User: A helix-borne tryptophan stands out at this site on a bacterial DUF488 domain-containing protein. How do edits to a nanobody against it fare?

Target: MLYTASFYHPDHWVGTAYRISRAHPRGQRTNWETQPFLYPSRQLLTEYRDGDVDFAGLTERYREELRTNYNWEADFQDWLNSLKPDEDYTLLCFEPEGEPCHRRVAAAWLLETLPELKLGQMR

Starting nanobody: QVQLVESGGGLVQPGGSLRLSCAASGFRLIVYFMTWVRQAPGKGPEWIATIILFNEKYYADSTKGRFTISRDNAKNTLYLQMTSLKPEDTALYYCARLLGLRNSPLEFAYRGPGTQVTVSS

This is the structural model for those sequences.
């Protein structure tokens, strides 16, 4: 199943945890994998932080970035191939539960890409 | 070990229909760019159709509207449904996993041995 969670709620992490933010909290446990192909670009994050783009605009451009990575990066295709329907995965980033976050956009994109994955709790 | 094995070829009359299958093993075909290619005797390879993520499908002009690419994820099998077959469609048909979108649709990471389609009265 595919889950999303905050770094600040490790009790919500299920199966293999992937950090999909460029940064991580200091002094926290680091028993996650990284998946750089799911990081938003630095430019997009800066524009969002500065208020030049809202979350709807971030969503649209981030999905374009994911599609570009899929099209051009064989290692991303190979990682997608490694995801098994009977295993659990959690996508991690900073935003509190209920706040807008790219982790839910990434989860939706993965479910569209791999329809055999089952939806878990998206926090 | 990656393998691609085609089946479903044969002799068919003009105007007939045929469904080709490509069984994939050693990888999940849904993740990669999968394609059908044909090669007639004495001719170069001809790209027919490609399927990618989100069931996006691309067709060569020569077969557009007559041929349909599809897949079955549970069987890890690629299909080519052919209708309104013509003698000009006579060729060896094979499936392939493409190298990528930056490459020619005839540059393969892997291909199968093919299945013969013969359209004749």
């Amino acid at each position: 199943m595919l889950y999303t969670a905050s770094f600040y709620h490790p009790d919500h992490w299920v199966g293999t945890a992937y950090r999909i933010s460029r940064a991580h909290p200091r002094g926290q446990r680091t028993n996650w994998e990284t998946q750089p192909f799911l990081y938003p670009s630095r430019q997009l994050l800066t524009e969002y932080r500065d208020g030049d783009v809202d979350f709807a605009g971030l969503t649209e451009r981030y999905r374009e970035e994911l599609r570009t990575n899929y099209n051009w990066e064989a290692d991303f295709q190979d990682w997608l191939n490694s995801l098994k329907p009977d295993e659990d995965y959690t996508l991690l980033c900073f935003e509190p539960e209920g706040e807008p976050c790219h982790r839910r956009v990434a989860a939706a994109w993965l479910l569209e890409t791999l329809p055999e994955l089952k939806l878990g709790q998206m926090r | 070990q990656v393998q691609l094995v085609e089946s479903g070829g044969g002799l068919v009359q003009p105007g007939g229909s045929l469904r080709l299958s490509c069984a994939a093993s050693g990888f999940r075909l849904i993740v990669y760019f999968m394609t059908w290619v044909r090669q007639a005797p004495g001719k170069g390879p001809e790209w027919i159709a490609t399927i990618i993520l989100f069931n996006e499908k691309y067709y060569a002009d020569s077969t557009k509207g007559r041929f349909t690419i599809s897949r079955d994820n549970a069987k890890n099998t690629l299909y080519l449904q052919m209708t309104s077959l013509k003698p000009e469609d006579t060729a060896l048909y094979y499936c392939a996993r493409l190298l990528g979108l930056r490459n020619s649709p005839l540059e393969f990471a892997y291909r199968g041995p093919g299945t013969q389609v013969t359209v004749s009265s």

Expert: Every structure and outcome here is computed from modelled interfaces, not measured. Numbering is sequential along each chain, not by antibody convention. The starting nanobody, our current lead, has no reliable pose.

User: Does R28I give better affinity?

Expert: No, predicted affinity is poorer. This CDR1 edit trades a positive charge for a branched hydrocarbon, but neither version is placed confidently, so contacts cannot explain the result.

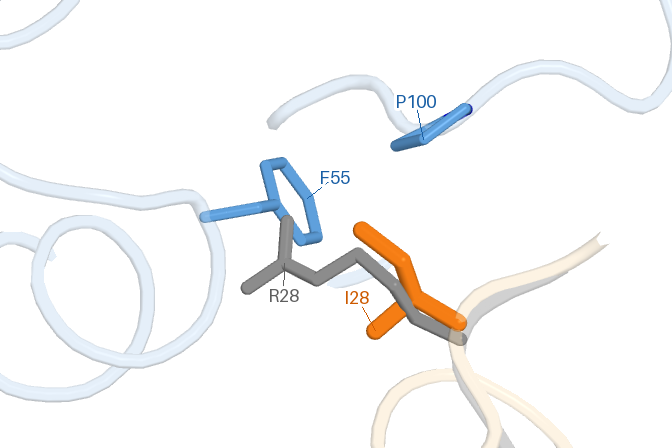
R28I with the old binder laid onto the new pose, showing the old side chain in gray, the new in orange, and target Phe55 and Pro100 in blue. Only one of the repeated predictions is pictured each time, with dashes for its possible hydrogen bonds; the text follows the consensus of the predictions, so the two can differ.

User: Has binding improved in the G100S candidate?

Expert: Yes, predicted binding improves, and it becomes the current lead. A credible pose emerges, with CDR3's Ser100 grazing target Asn71 and Trp72. Such light contact explains little; serine may instead steady a loop that glycine leaves flexible.

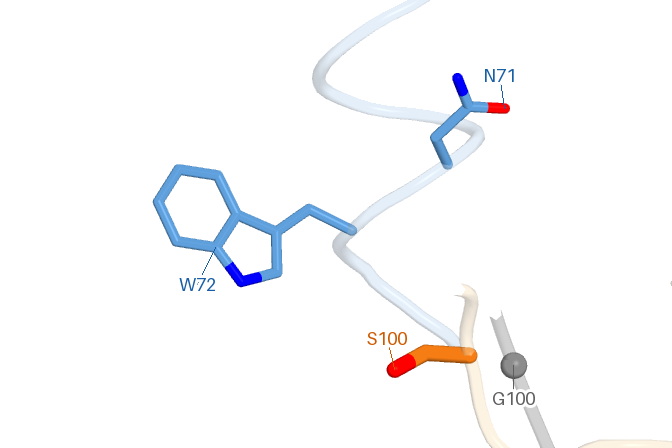
G100S beside target Asn71 and Trp72.

User: Is binding preserved, improved or reduced by S100E?

Expert: It is predicted to be greatly reduced. Serine's light touch on target Asn71 and Trp72 gives way to an uncertain pose. Glutamate may be too long or too charged for this spot.

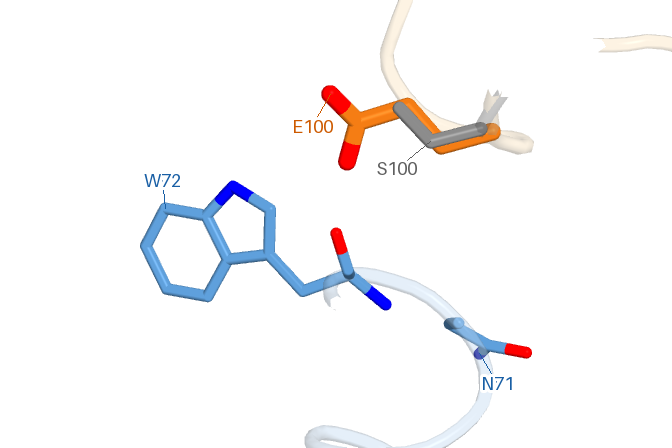
S100E laid onto the earlier pose, with target Asn71 and Trp72.

User: Which binds more strongly, R102Y or the current lead?

Expert: The lead, by prediction. Its CDR3 Arg102 rests against target Trp72 and hydrogen-bonds to that residue's backbone. The candidate has no dependable pose, suggesting that a rigid ring cannot replace arginine's flexible reach and hydrogen-bonding tip.

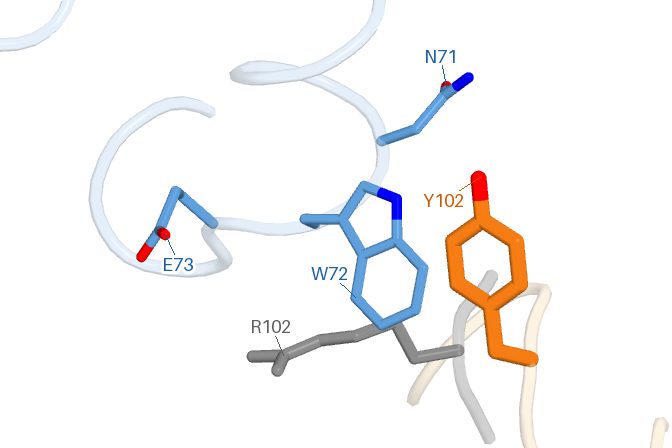
R102Y near target Asn71, Trp72 and Glu73.

User: Does Y32G raise affinity?

Expert: No, computed affinity is far poorer. In CDR1, Tyr32 lies against target Gln77 and Asn81 and hydrogen-bonds to Asp78. Glycine offers neither ring nor hydroxyl, which probably explains why no clear pose remains.

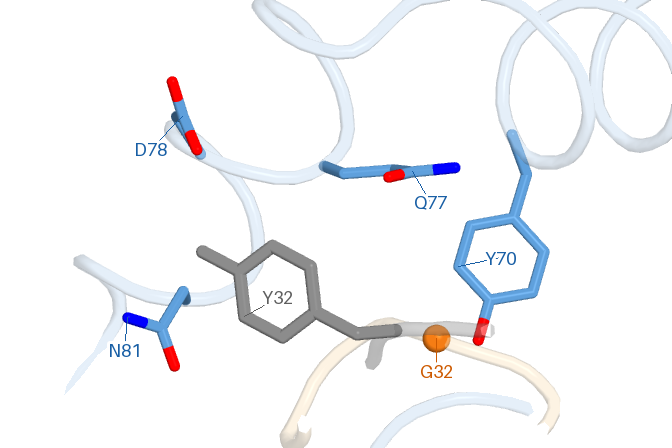
Y32G with target Tyr70, Gln77, Asp78 and Asn81.

User: Compared with the current lead, does R102V improve binding?

Expert: No, modelled binding declines, and the placement becomes uncertain. Valine's short side chain cannot donate arginine's hydrogen bond to the target's Trp72 backbone and may not reach that residue at all.

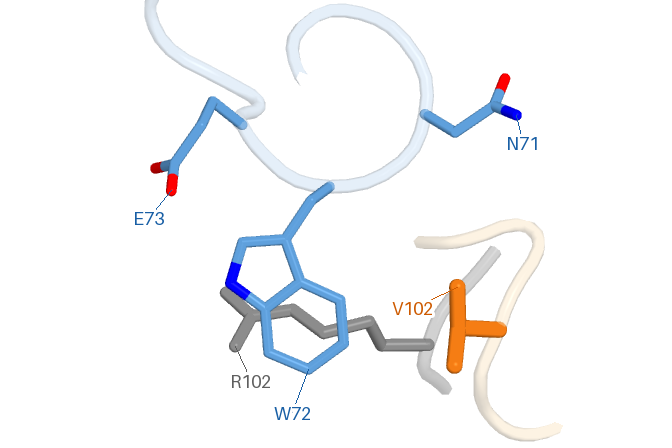
R102V near target Asn71, Trp72 and Glu73.

User: Does F54H preserve, improve or reduce binding?

Expert: Predicted binding is preserved, and the current lead stays. CDR2's Phe54 packs against target Trp109 and Glu112, whereas histidine only brushes those and Thr113. Meanwhile, binder Val31 gains contact with target Gln77, possibly offsetting the looser fit.

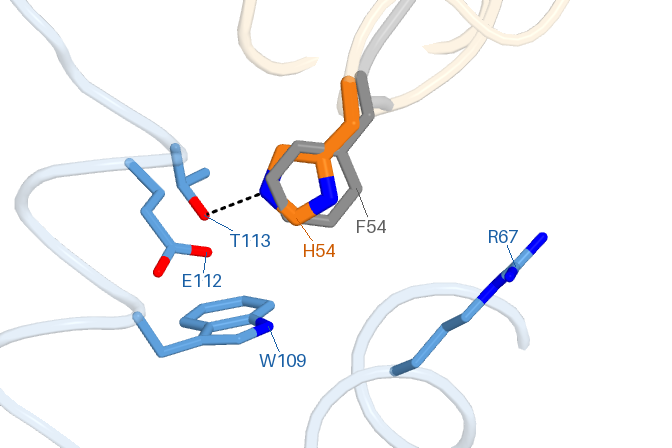
F54H with target Arg67, Trp109, Glu112 and Thr113.

User: How does V31H rank against the current lead?

Expert: The lead is predicted to bind far more strongly. Its CDR1 Val31 nestles against target Leu80 and Asn81, while its backbone hydrogen-bonds to target Tyr70. The candidate lacks a convincing pose; the larger, more polar histidine probably fits poorly here.

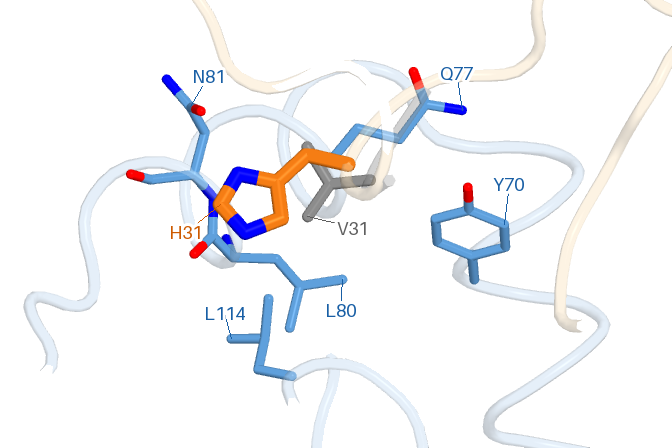
V31H laid onto the earlier pose, with target Tyr70, Gln77, Leu80 and Asn81.

User: Does L99K give better affinity?

Expert: No, expected affinity is about equal, so the edit is not kept. Leucine and lysine at this CDR3 position both just skim target Ala74 and Gln77, which may be why the added charge is tolerated.

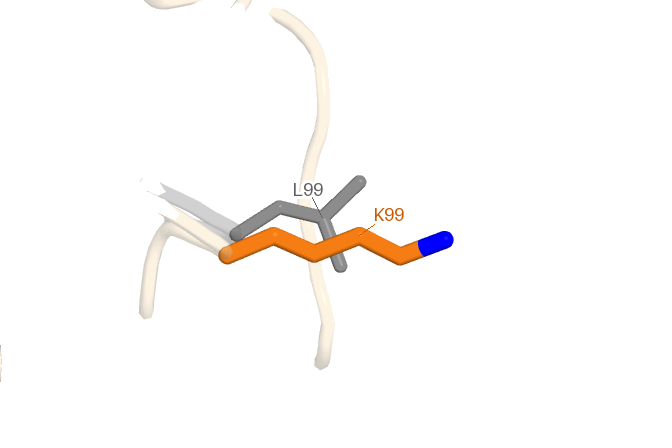
L99K, with no target residue close enough to draw.

User: Has binding improved with E56D?

Expert: No, predicted binding declines. CDR2's Glu56 forms a salt bridge with target Arg67. Aspartate keeps the charge, yet the pose becomes doubtful, suggesting that glutamate's extra length matters.

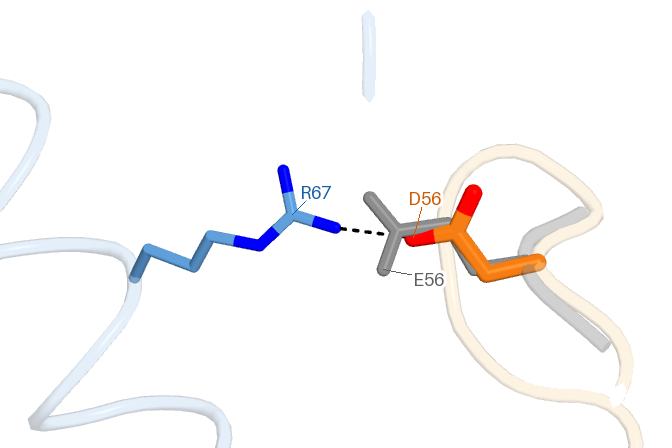
E56D with target Arg67.

User: Is binding preserved, improved or reduced following R102I?

Expert: Reduced, in the prediction. Arginine's packing and hydrogen bond with target Trp72 give way to an unsettled pose. As with tyrosine and valine, hydrophobic surface alone seems insufficient.

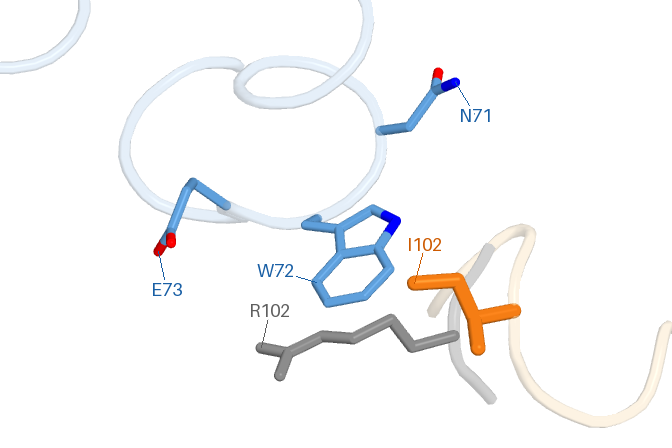
R102I near target Asn71, Trp72 and Glu73.

User: Rank R28N against the current lead.

Expert: The lead's computed binding is far stronger. Its Arg28 hydrogen-bonds to the backbone of target Leu80, Asn81 and Leu83 and forms a salt bridge with Glu116. It also lies against Asn81, bonding to it through its own backbone. Short, neutral asparagine probably cannot span this network, and the candidate has no trustworthy pose.

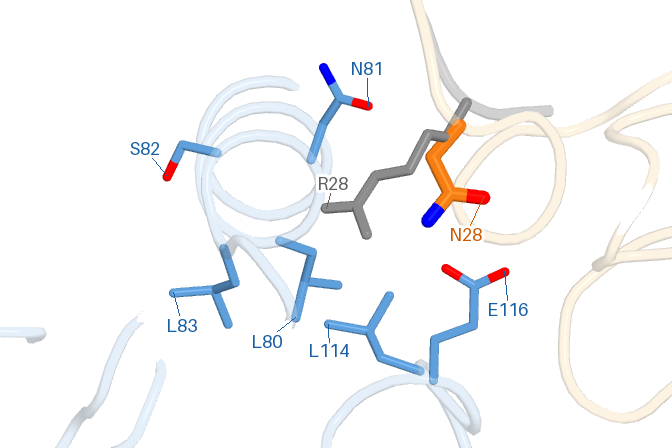
R28N with target Leu80, Asn81, Leu83 and Glu116.

User: Does I30Y give better affinity?

Expert: Yes, predicted affinity is better, and this candidate becomes the current lead, retaining G100S. CDR1's Ile30 contacts only target Pro115; tyrosine extends across Leu114, Pro115 and Glu116 and hydrogen-bonds to Glu116. Binder Val31 exchanges contact with target Leu80 for Gln77, and binder Leu53 loses contact with target Trp109. Broader coverage of the target loop plausibly outweighs those losses.

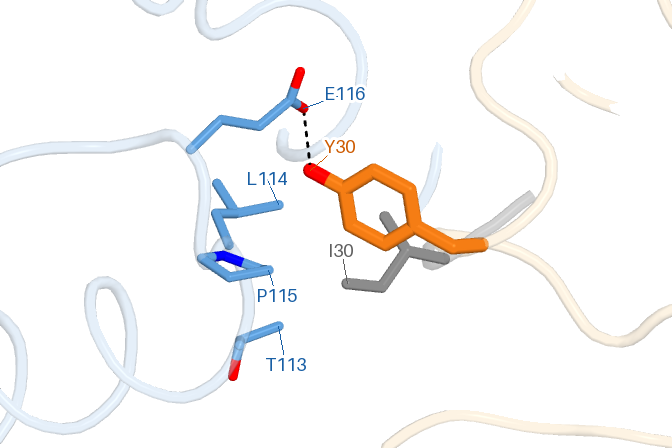
I30Y with target Thr113, Leu114, Pro115 and Glu116.

User: Against this lead, does R28L improve binding?

Expert: No, modelled binding declines sharply, leaving no reliable pose. Leucine's side chain can supply neither arginine's hydrogen bonds to the target backbone nor its salt bridge to Glu116, so this position appears to need polar chemistry.

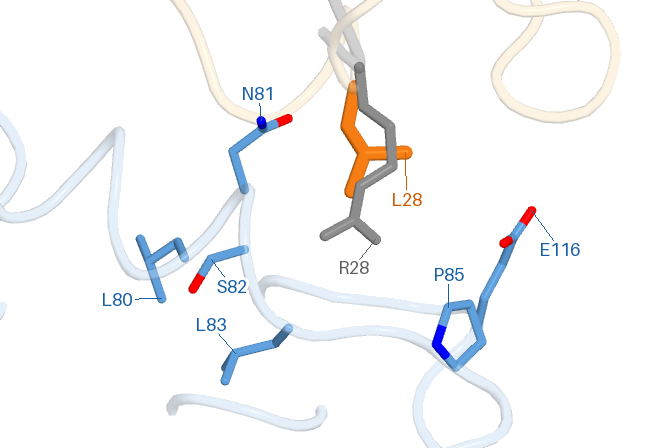
R28L with target Leu80, Asn81, Leu83 and Glu116.

User: Does Y32D preserve, improve or reduce binding?

Expert: Predicted binding is greatly reduced, and the candidate cannot be placed with confidence. Aspartate lacks the ring that meets target Gln77 and Asn81, and it may repel Asp78, tyrosine's hydrogen-bond partner. Since glycine also fares badly, losing tyrosine may be explanation enough.

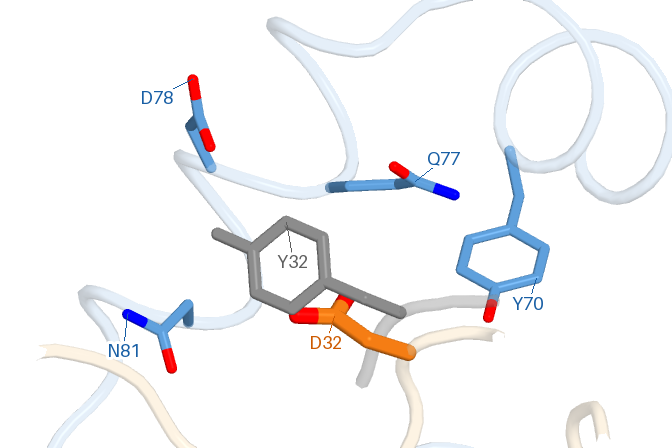
Y32D laid onto the earlier pose, with target Tyr70, Gln77, Asp78 and Asn81.

User: Which binds more strongly, F33I or the current lead?

Expert: The candidate is predicted to be stronger and takes the lead. In CDR1, Ile33 keeps phenylalanine's contacts with target Tyr70 and Asn71 and adds Gln77. Binder Val31 regains target Leu80, binder Tyr32 packs against target Asp78, and binder Ser100 hydrogen-bonds to the target's Trp72 backbone. The smaller side chain may let both loops settle closer.

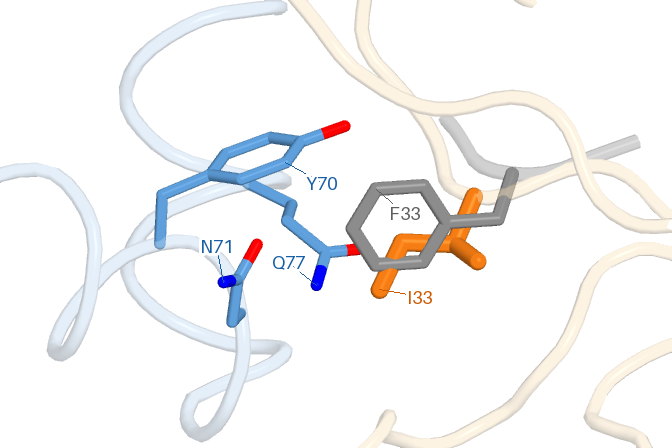
F33I with target Tyr70, Asn71 and Gln77.

User: Which candidate ranks best overall?

Expert: The one carrying G100S, I30Y and F33I. Its predicted binding is far better than the start's, though confidence in its interface is only moderate.

Its sequence: QVQLVESGGGLVQPGGSLRLSCAASGFRLYVYIMTWVRQAPGKGPEWIATIILFNEKYYADSTKGRFTISRDNAKNTLYLQMTSLKPEDTALYYCARLLSLRNSPLEFAYRGPGTQVTVSS

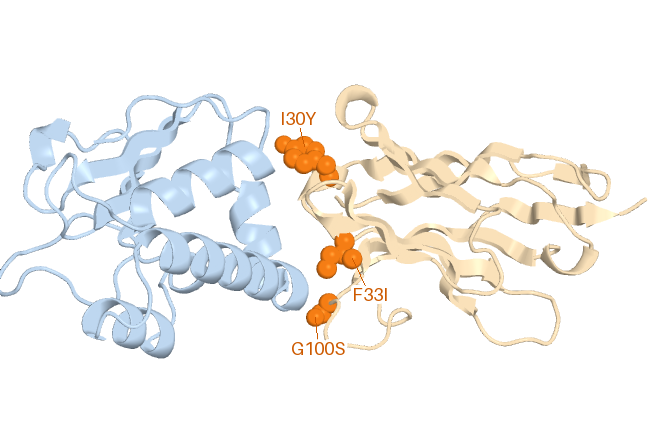
The whole final complex, with the target pale blue, the binder pale orange, and the side chains from I30Y, F33I and G100S as orange spheres.

User: What does this target want from a binder?

Expert: The predictions favor an interface carried largely by CDR1: arginine at 28 for the target's backbone around Asn81 and its Glu116, tyrosine at 30 for the Leu114 to Glu116 loop, and tyrosine at 32 for Asp78. Between and beside the tyrosines, they favor compact, branched side chains, Val31 and Ile33.

Elsewhere on the binder, they favor glutamate's reach at 56 toward target Arg67, and a small serine at 100 and arginine at 102 beside target Trp72. Histidine at 54 and lysine at 99 are tolerated without gain. They argue against shorter, neutral residues at 28, histidine at 31, losing the ring at 32, shortening the acid at 56, glutamate at 100, and hydrophobic replacements at 102.